Biochemist: The target is a glyoxalase from Kocuria: MGVRLSRTTVSALDPCAQARWWHRLLGWPLGGQCRPGDTECWLESPEGFRLLFFSEGVREPKGPAWNRLHLDLRPDEGGTCEEEVARAVELGAEVVDDRRGTDSWVVLADPEGNEFCILGA

The starting nanobody, numbered sequentially like the target, is: QVQLQESGGGLVQAGGSLRLSCAASGSTSSIKNMGWYRQAPGKQRELVAAISRRGNAVYANSVKGRFTISRDNAANTVYLQMNSLKPEDTAVYYCNVQILLPDGDVIKYWGQGTQVTVSS

The predicted pose of the binder on its target:
């Protein structure tokens, strides 16, 4: 007997806005209808990984403490960290901590303040 | 509606300094990121530096250590201090501001561009 990873769920005040923003960053197609007001919206990678945003039980915005699980992203083949950080900023990600210099990654936040990293290629 | 007024460009010898300014007016309360992009002839526009409302900045590798971005939230103004200028920094510099929409999209506003020319 056992379990398998089915999806990653992230709490969100606005699942539709969050899923659409991550769709622009990741390029993964949106699942289902993903309409304003829906309590869940998701996107799915070509490999079948599902990222789902869910509003039930969510009462307040994310606070200042960093989320305990976050996504680590790498540029696709042929891309660079500098290019992808620039693209994320253009899409509206907030810079949290640019650690290129001592390390090789940048910490950013999505529109609801969830931290994620763009790593070196 | 956001309007941007850029200033501070010009001609400078290599090793010199310039300070660019960009003042935003209009519906400025929703501005998130502010930044500077540049475009040299025959090249694509590239991010030079961006700064969040909280003052966290990111820089292109080519300018890190030489350029400093800052913002005055009360004046809705972003600055780019450019030190140790090189001929490779010659470009039109564009101010950029972003407003995040409720659907997660971003509206981007651009300045008219200011020429920076660095002679060798």
């Amino acid at each position: 007997m056992g379990v398998r990873l089915s999806r990653t769920t992230v709490s969100a005040l606005d699942p539709c806005a969050q899923a659409r923003w991550w769709h622009r960053l990741l390029g993964w197609p949106l699942g289902g209808q993903c309409r304003p007001g829906d309590t869940e919206c998701w996107l799915e990678s070509p490999e079948g990984f599902r990222l789902l945003f869910f509003s039930e039980g969510v009462r307040e915005p994310k606070g200042p403490a960093w989320n305990r699980l976050h996504l680590d992203l790498r540029p696709d083949e042929g891309g660079t960290c500098e290019e992808e950080v620039a693209r994320a900023v253009e899409l509206g990600a907030e810079v949290v901590d640019d650690r290129r210099g001592t390390d090789s990654w940048v910490v950013l936040a999505d529109p609801e303040g969830n931290e994620f990293c763009i790593l070196g290629a | 509606q956001v309007q941007l007024q850029e200033s501070g460009g010009g001609l400078v010898q290599a090793g010199g300094s310039l300070r660019l300014s960009c003042a935003a007016s209009g519906s400025t309360s929703s501005i998130k990121n502010m930044g500077w992009y540049r475009q040299a002839p025959g090249k694509q526009r590239e991010l030079v530096a961006a700064i969040s409302r909280r003052g966290n900045a990111v820089y292109a590798n080519s300018v890190k250590g030489r350029f400093t971005i800052s913002r005055d939230n009360a004046a809705n103004t972003v600055y780019l201090q450019m030190n140790s200028l090189k001929p490779e920094d010659t470009a039109v510099y564009y101010c950029n501001v972003q407003i995040l929409l409720p659907d997660g999209d971003v509206i981007k506003y651009w300045g008219q561009g200011t020429q920076v020319t660095v002679s060798s």

Structural biologist: Every structure here, and every verdict on binding, is computed rather than measured.

Biochemist: The first candidate changes D to A at position 105 in the binder's CDR3, where aspartate rests against target R24. Would you expect that to destabilise the complex?

Structural biologist: No, stability likely stays the same. Alanine only grazes R24, suggesting that contact contributes little. We keep the starting sequence as the working design.

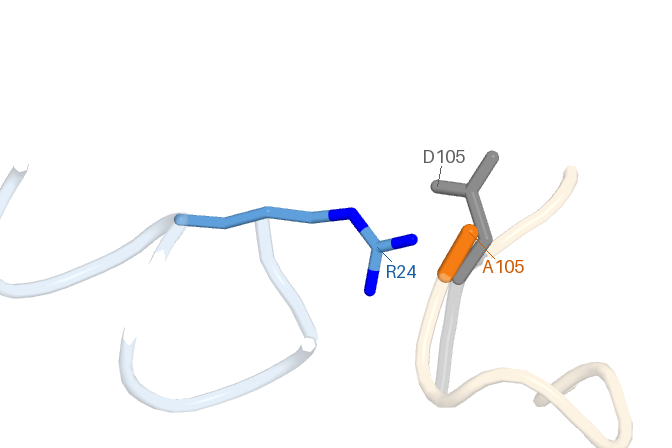
D to A at position 105 near R24, with the old side chain gray, the new one orange and target residues blue. Throughout, dashed lines are the polar contacts of just the one model drawn; the text follows the consensus of the predictions, so the two can differ.

Biochemist: Judge V to I at position 58 in CDR2, with L to M at 100 in CDR3. Valine touches target V95 and D98, and leucine touches P111. Does binding drop?

Structural biologist: No, predicted binding holds steady. Isoleucine also reaches the target's V85 and V106, and methionine adds G92, but more contact brings no evident gain. Neither edit is kept.

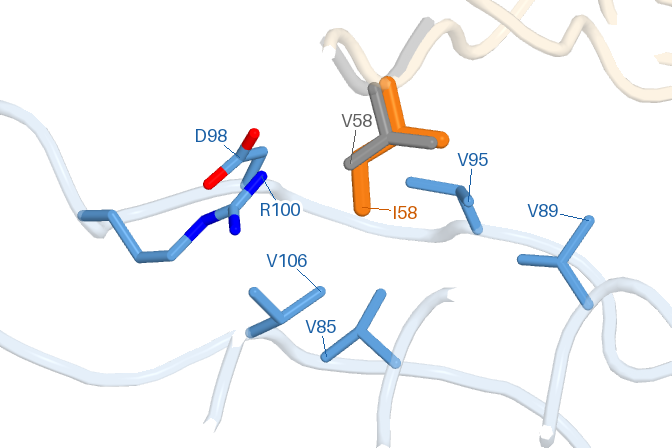
V to I at position 58 among target V85, V89, V95, D98, R100 and V106.

Biochemist: Binder N33, in CDR1, hydrogen-bonds to the backbone of target A93, while R53, in CDR2, brushes E94. Does N to V at position 33, with R to Q at 53, improve binding?

Structural biologist: No, predicted binding is far worse, so both are dropped. The candidate has no reliable placement on the target. Valine's side chain cannot hydrogen-bond, which may matter, but the edits aren't separated.

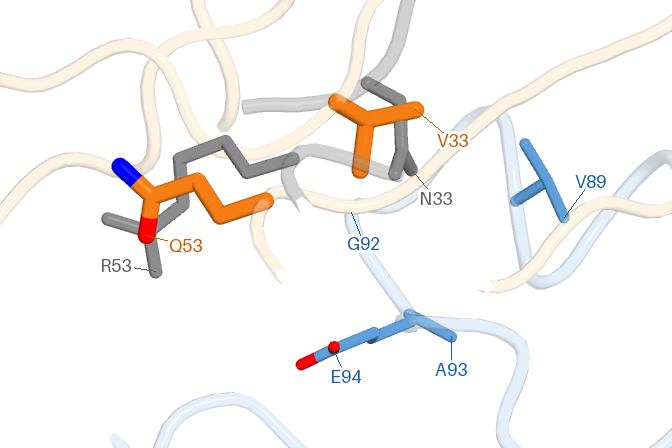
N to V at position 33 and R to Q at 53, with target V89, G92, A93 and E94.

Biochemist: Binder K108, in CDR3, forms a salt bridge with target E90. What is the expected affinity change for K to N at position 108?

Structural biologist: An increase, and this becomes the working design. Asparagine hydrogen-bonds to E90's backbone, binder R45 takes over the salt bridge, and binder D105 gains one with R24. The shorter amide may anchor the loop while leaving E90's charge free for another partner.

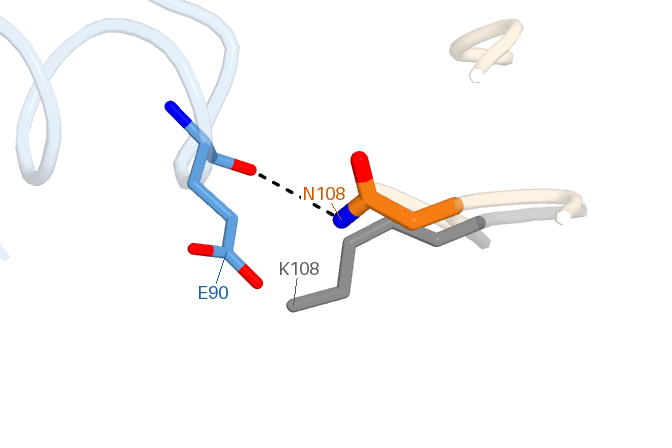
K to N at position 108 beside target E90.

Biochemist: In CDR1, K32 skims target G92 and P111, and N33 bonds to A93's backbone. Tell me what K to N at position 32, with N to F at 33, does to affinity.

Structural biologist: It lowers predicted affinity sharply, and neither stays. No trustworthy bound arrangement emerges. Replacing N33 is the common factor with the earlier large loss, though again it has company.

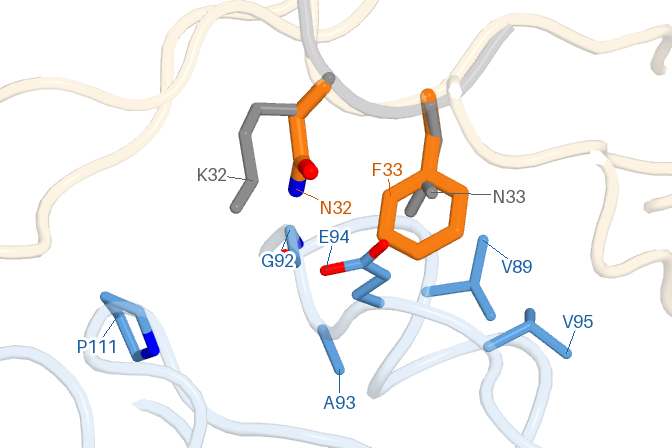
K to N at position 32 and N to F at 33, overlaid on the working design's pose, near target V89, G92, A93, E94, V95 and P111.

Biochemist: The binder's V106, in CDR3, lies against target L91 and G92. Suppose V to A at position 106 were introduced. What would happen to binding?

Structural biologist: Probably little change, so valine stays. Alanine only brushes E90, L91 and G92, while binder K32 settles against E94. Valine's extra bulk seems dispensable.

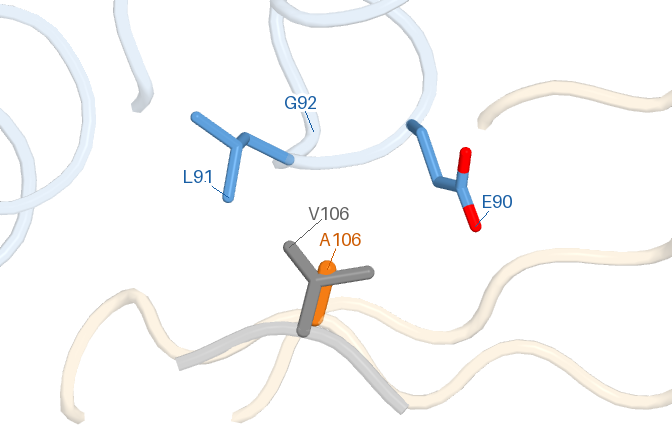
V to A at position 106 near target E90, L91 and G92.

Biochemist: Next come N to T at position 56 in CDR2 and G to A at 104 in CDR3. Asparagine touches target V95 and V96 and bonds to their backbone; glycine's backbone bonds to R24. Would you expect a destabilised complex?

Structural biologist: No, it is likely stabilised, and both join the working design. Threonine loses the hydrogen bonds but still meets both valines. Alanine trades the R24 bond for contact with A17 and P111, which binder L100 leaves. Binder K32 and R53 engage E94, the latter through a salt bridge. Better nonpolar fit could explain the gain, but neither edit can be credited alone.

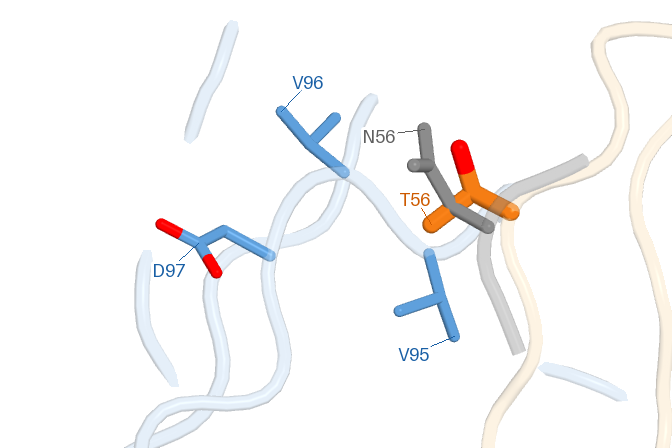
N to T at position 56 beside target V95, V96 and D97.

Biochemist: Judge D to N at position 103 with N to V at 108, both in CDR3. D103's backbone now bonds to target R24, and N108 bonds to E90's backbone. Does binding drop?

Structural biologist: Yes, predicted binding drops steeply, and both are discarded. Asparagine merely grazes A17, and valine E90. Binder R53 loses its E94 bridge and binder V106 leaves G92. Losing either hydrogen bond could loosen the loop.

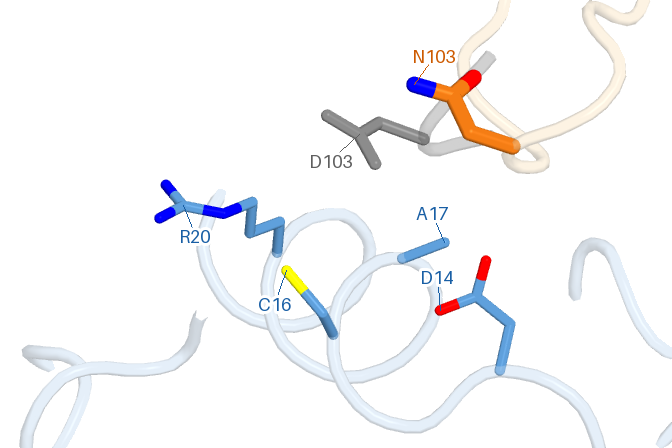
D to N at position 103 near target D14, C16, A17 and R20.

Biochemist: Take D to F at position 103, D to K at 105 and N to S at 108. Both aspartates engage target R24, D105 through a salt bridge, and N108 holds E90's backbone. Does this improve binding?

Structural biologist: No, it makes predicted binding much worse, and none is kept. Phenylalanine meets D14, lysine finds no lasting partner, and serine hardly reaches E90. Binder Y59 and K64 also lose their links to R100 and D98, respectively. Lysine may be repelled by R24, but any of these edits could contribute.

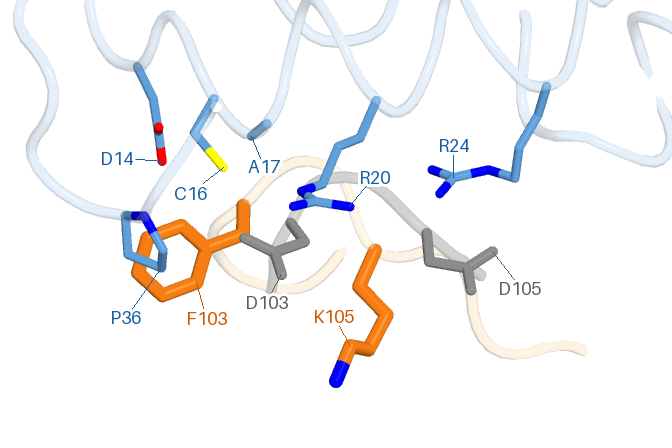
D to F at position 103 and D to K at 105, with target D14, C16, A17, R20, R24 and P36.

Biochemist: Now K to N at position 32, A to Y at 104 and V to A at 106. Lysine bonds to target G92's backbone and touches E94, alanine meets A17 and P111, and valine meets L91 and G92. What is the expected affinity change?

Structural biologist: An increase, so all three enter the working design. Tyrosine nestles among target D14, A17, Q18, W21, P111 and E112, hydrogen-bonding to E112 and, through its backbone, to R24. N32 keeps the G92 bond, A106 touches L91, and binder N33 adds contact and a hydrogen bond with V89. A ring with a hydroxyl suits that partly polar patch, making tyrosine a plausible driver, though it isn't tested alone.

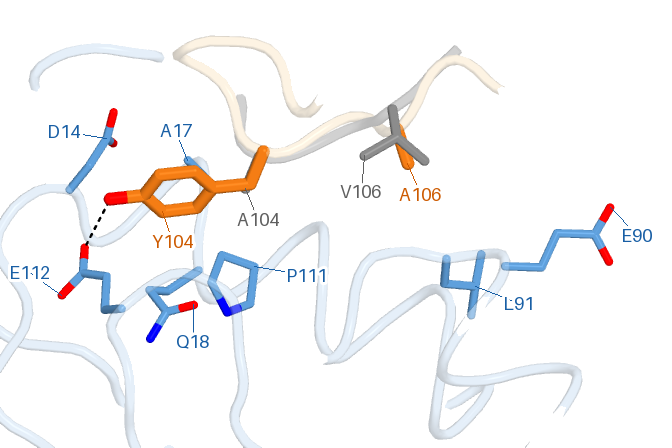
A to Y at position 104 and V to A at 106, with target D14, A17, Q18, E90, L91, P111 and E112.

Biochemist: Binder R54, in CDR2, forms a salt bridge with target E94. Tell me what R to K at position 54 does to affinity.

Structural biologist: It leaves predicted affinity about unchanged, so arginine stays. Lysine lies against E94 and preserves the bridge, although neighbouring R53 loses its own. Either positive side chain appears to serve.

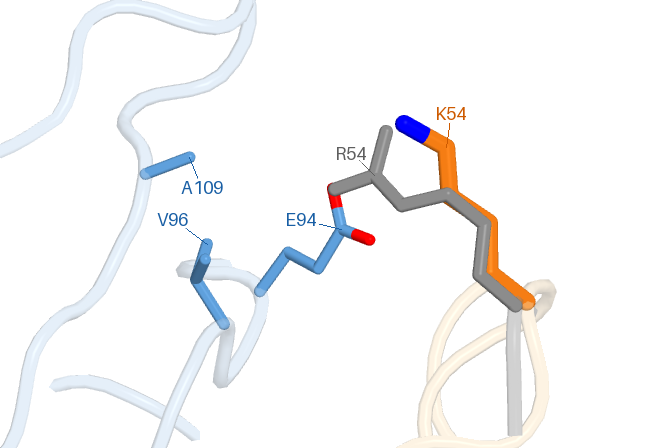
R to K at position 54 near target E94, V96 and A109.

Biochemist: In CDR2, A57 skims target V95 and D98, and Y59's backbone bonds to R100. Suppose we had A to D at position 57 and Y to G at 59. What would happen to binding?

Structural biologist: Probably very little, and neither is adopted. Aspartate stays peripheral, and glycine keeps the backbone bond, which presumably needs no ring. In the binder's framework, N61 loses its close fit against target E82 and E46 approaches that like charge, at no apparent net cost.

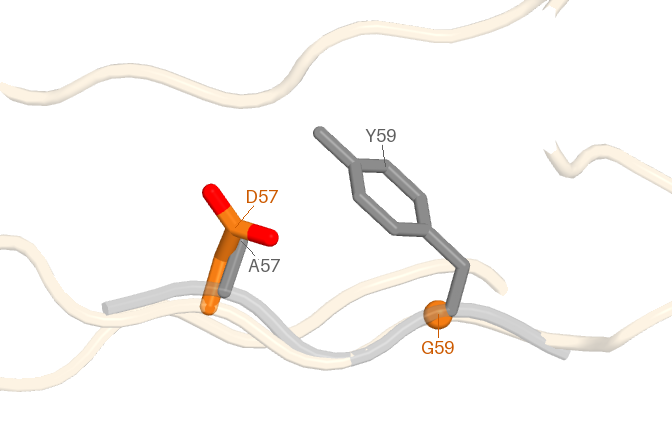
A to D at position 57 and Y to G at 59, with no target residue close enough to draw.

Biochemist: In CDR3, P102 brushes target D14 and N108 bonds to E90's backbone. Would you expect P to N at position 102, with N to P at 108, to destabilise the complex?

Structural biologist: Yes, it is likely destabilised severely, so both are rejected. Neither new residue keeps a stable contact. Binder Y104 loses its R24 bond, R53 its E94 bridge, and N61 its fit against E82. Moving a proline may reshape the loop, and proline at 108 cannot donate a hydrogen bond.

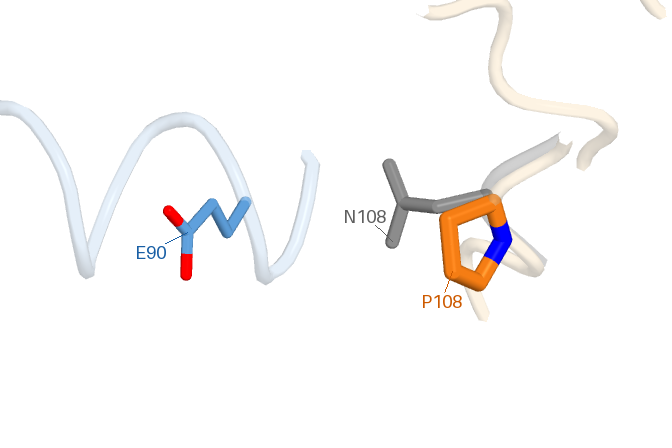
N to P at position 108 beside target E90.

Biochemist: Judge N to F at position 33 alone. That asparagine touches target V89 and bonds to the backbones of V89 and A93. Does binding drop?

Structural biologist: Yes, predicted binding falls a long way, and asparagine stays. Phenylalanine contacts V89, A93 and E94 without those hydrogen bonds. Binder S52 gains a bond to E94, while R53 loses its bridge. The target backbone seems to need a polar partner here, which also fits the earlier valine result.

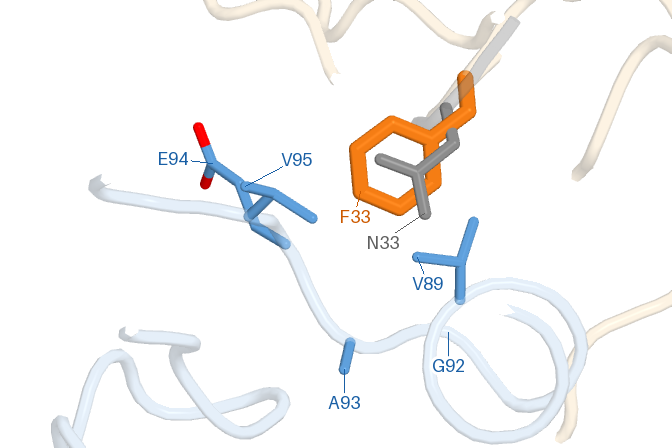
N to F at position 33 among target V89, G92, A93, E94 and V95.

Biochemist: Binder T56 lies against target V95 and V96, and Y104 occupies the patch around W21, bonding to E112 and R24. Does T to W at position 56, with Y to H at 104, improve binding?

Structural biologist: No, predicted binding is worse, and neither is retained. Tryptophan meets only V96. Histidine keeps much of the patch and bonds to Q18, but loses D14 and the E112 bond. Binder R53 gains a backbone bond to E94. Tryptophan may be too bulky, or histidine too short.

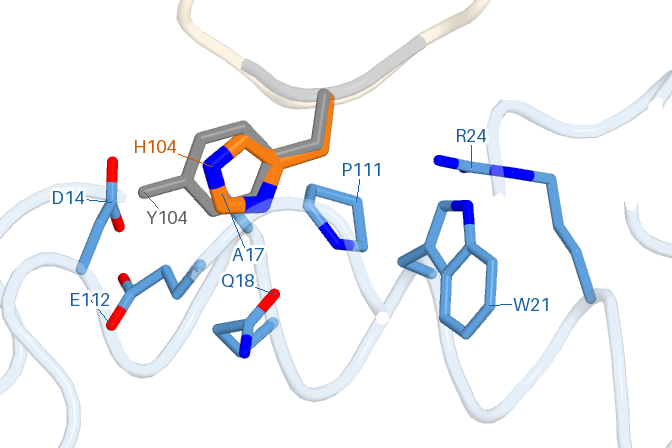
Y to H at position 104 among target D14, A17, Q18, W21, R24, P111 and E112.

Biochemist: Binder R53 forms a salt bridge with target E94. What is the expected affinity change for R to K at position 53?

Structural biologist: None to speak of, so arginine remains. Lysine only grazes E94, and binder N61 eases away from E82. This bridge looks dispensable, perhaps because R54 also pairs with E94.

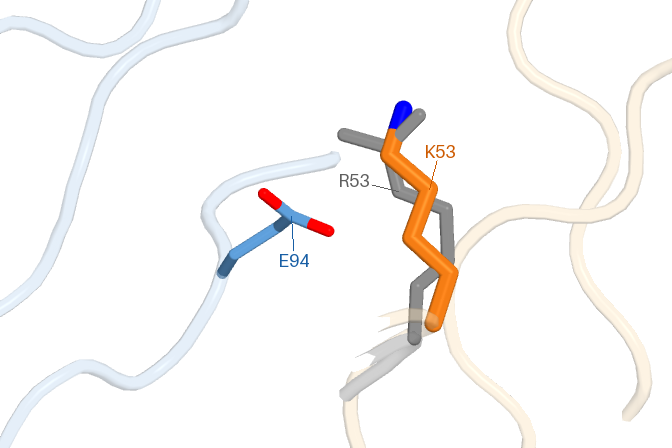
R to K at position 53 near target E94.

Biochemist: Binder A57 skims target V95 and D98, and A106 touches L91. Tell me what A to V at position 57, with A to K at 106, does to affinity.

Structural biologist: It lowers predicted affinity, and both are set aside. Valine remains peripheral, and lysine lies against E90 and L91 without a salt bridge. Binder S52 gains a bond to E94 as R53 loses its bridge. An unpaired charge beside leucine might be costly, but the contacts don't settle it.

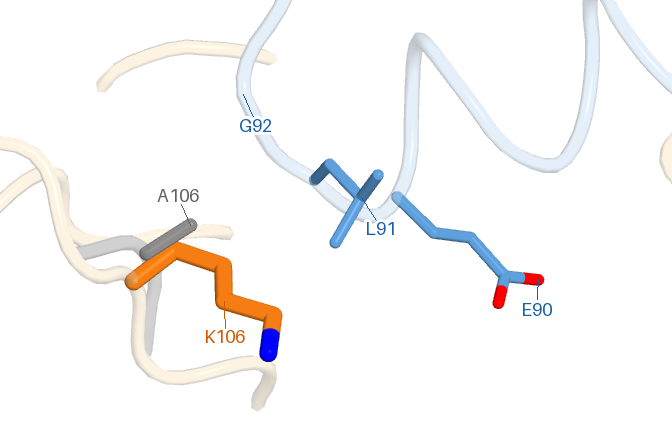
A to K at position 106 near target E90, L91 and G92.

Biochemist: Which design comes out best overall?

Structural biologist: The one carrying K to N at position 32, N to T at 56, A104's further change to Y (originally G), V to A at 106 and K to N at 108. It is predicted to bind far better than the start, with a confidently modelled interface: QVQLQESGGGLVQAGGSLRLSCAASGSTSSINNMGWYRQAPGKQRELVAAISRRGTAVYANSVKGRFTISRDNAANTVYLQMNSLKPEDTAVYYCNVQILLPDYDAINYWGQGTQVTVSS

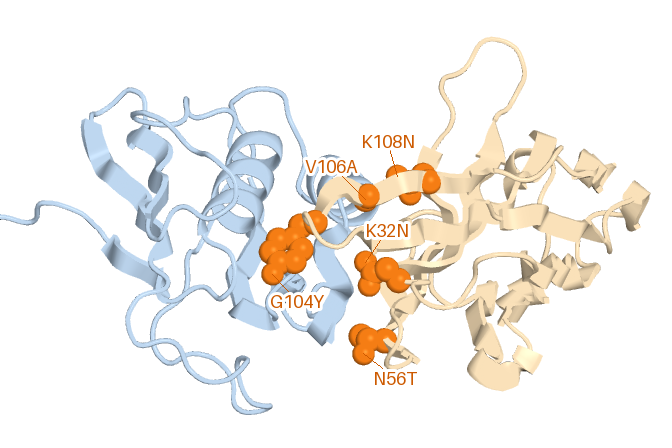
The final complex, with the target pale blue, the binder pale orange and side chains that differ from the start as orange spheres.

Biochemist: What does this target want from a binder?

Structural biologist: The predictions favor hydrogen bonds to its backbone from V89 to A93, supplied by binder N32, N33, Q98 and N108. Asparagine is best supported at 33 and 108, where single edits show its value. They also favor tyrosine at binder position 104 for the patch around W21 and E112, positive charge at 54 facing E94, and modest side chains at 56 against V95 and V96 and at 106 against L91. Binder N61 and K64 add framework contacts with E82 and D98, though neither is tested.

The predictions argue against nonpolar residues at binder position 33. More tentatively, since these edits come in combinations, they discourage replacing N108 or D103, moving the CDR3 proline, tryptophan at 56, and lysine at 105 or 106. Extra contact alone, as at 58 and 100, brings no predicted benefit.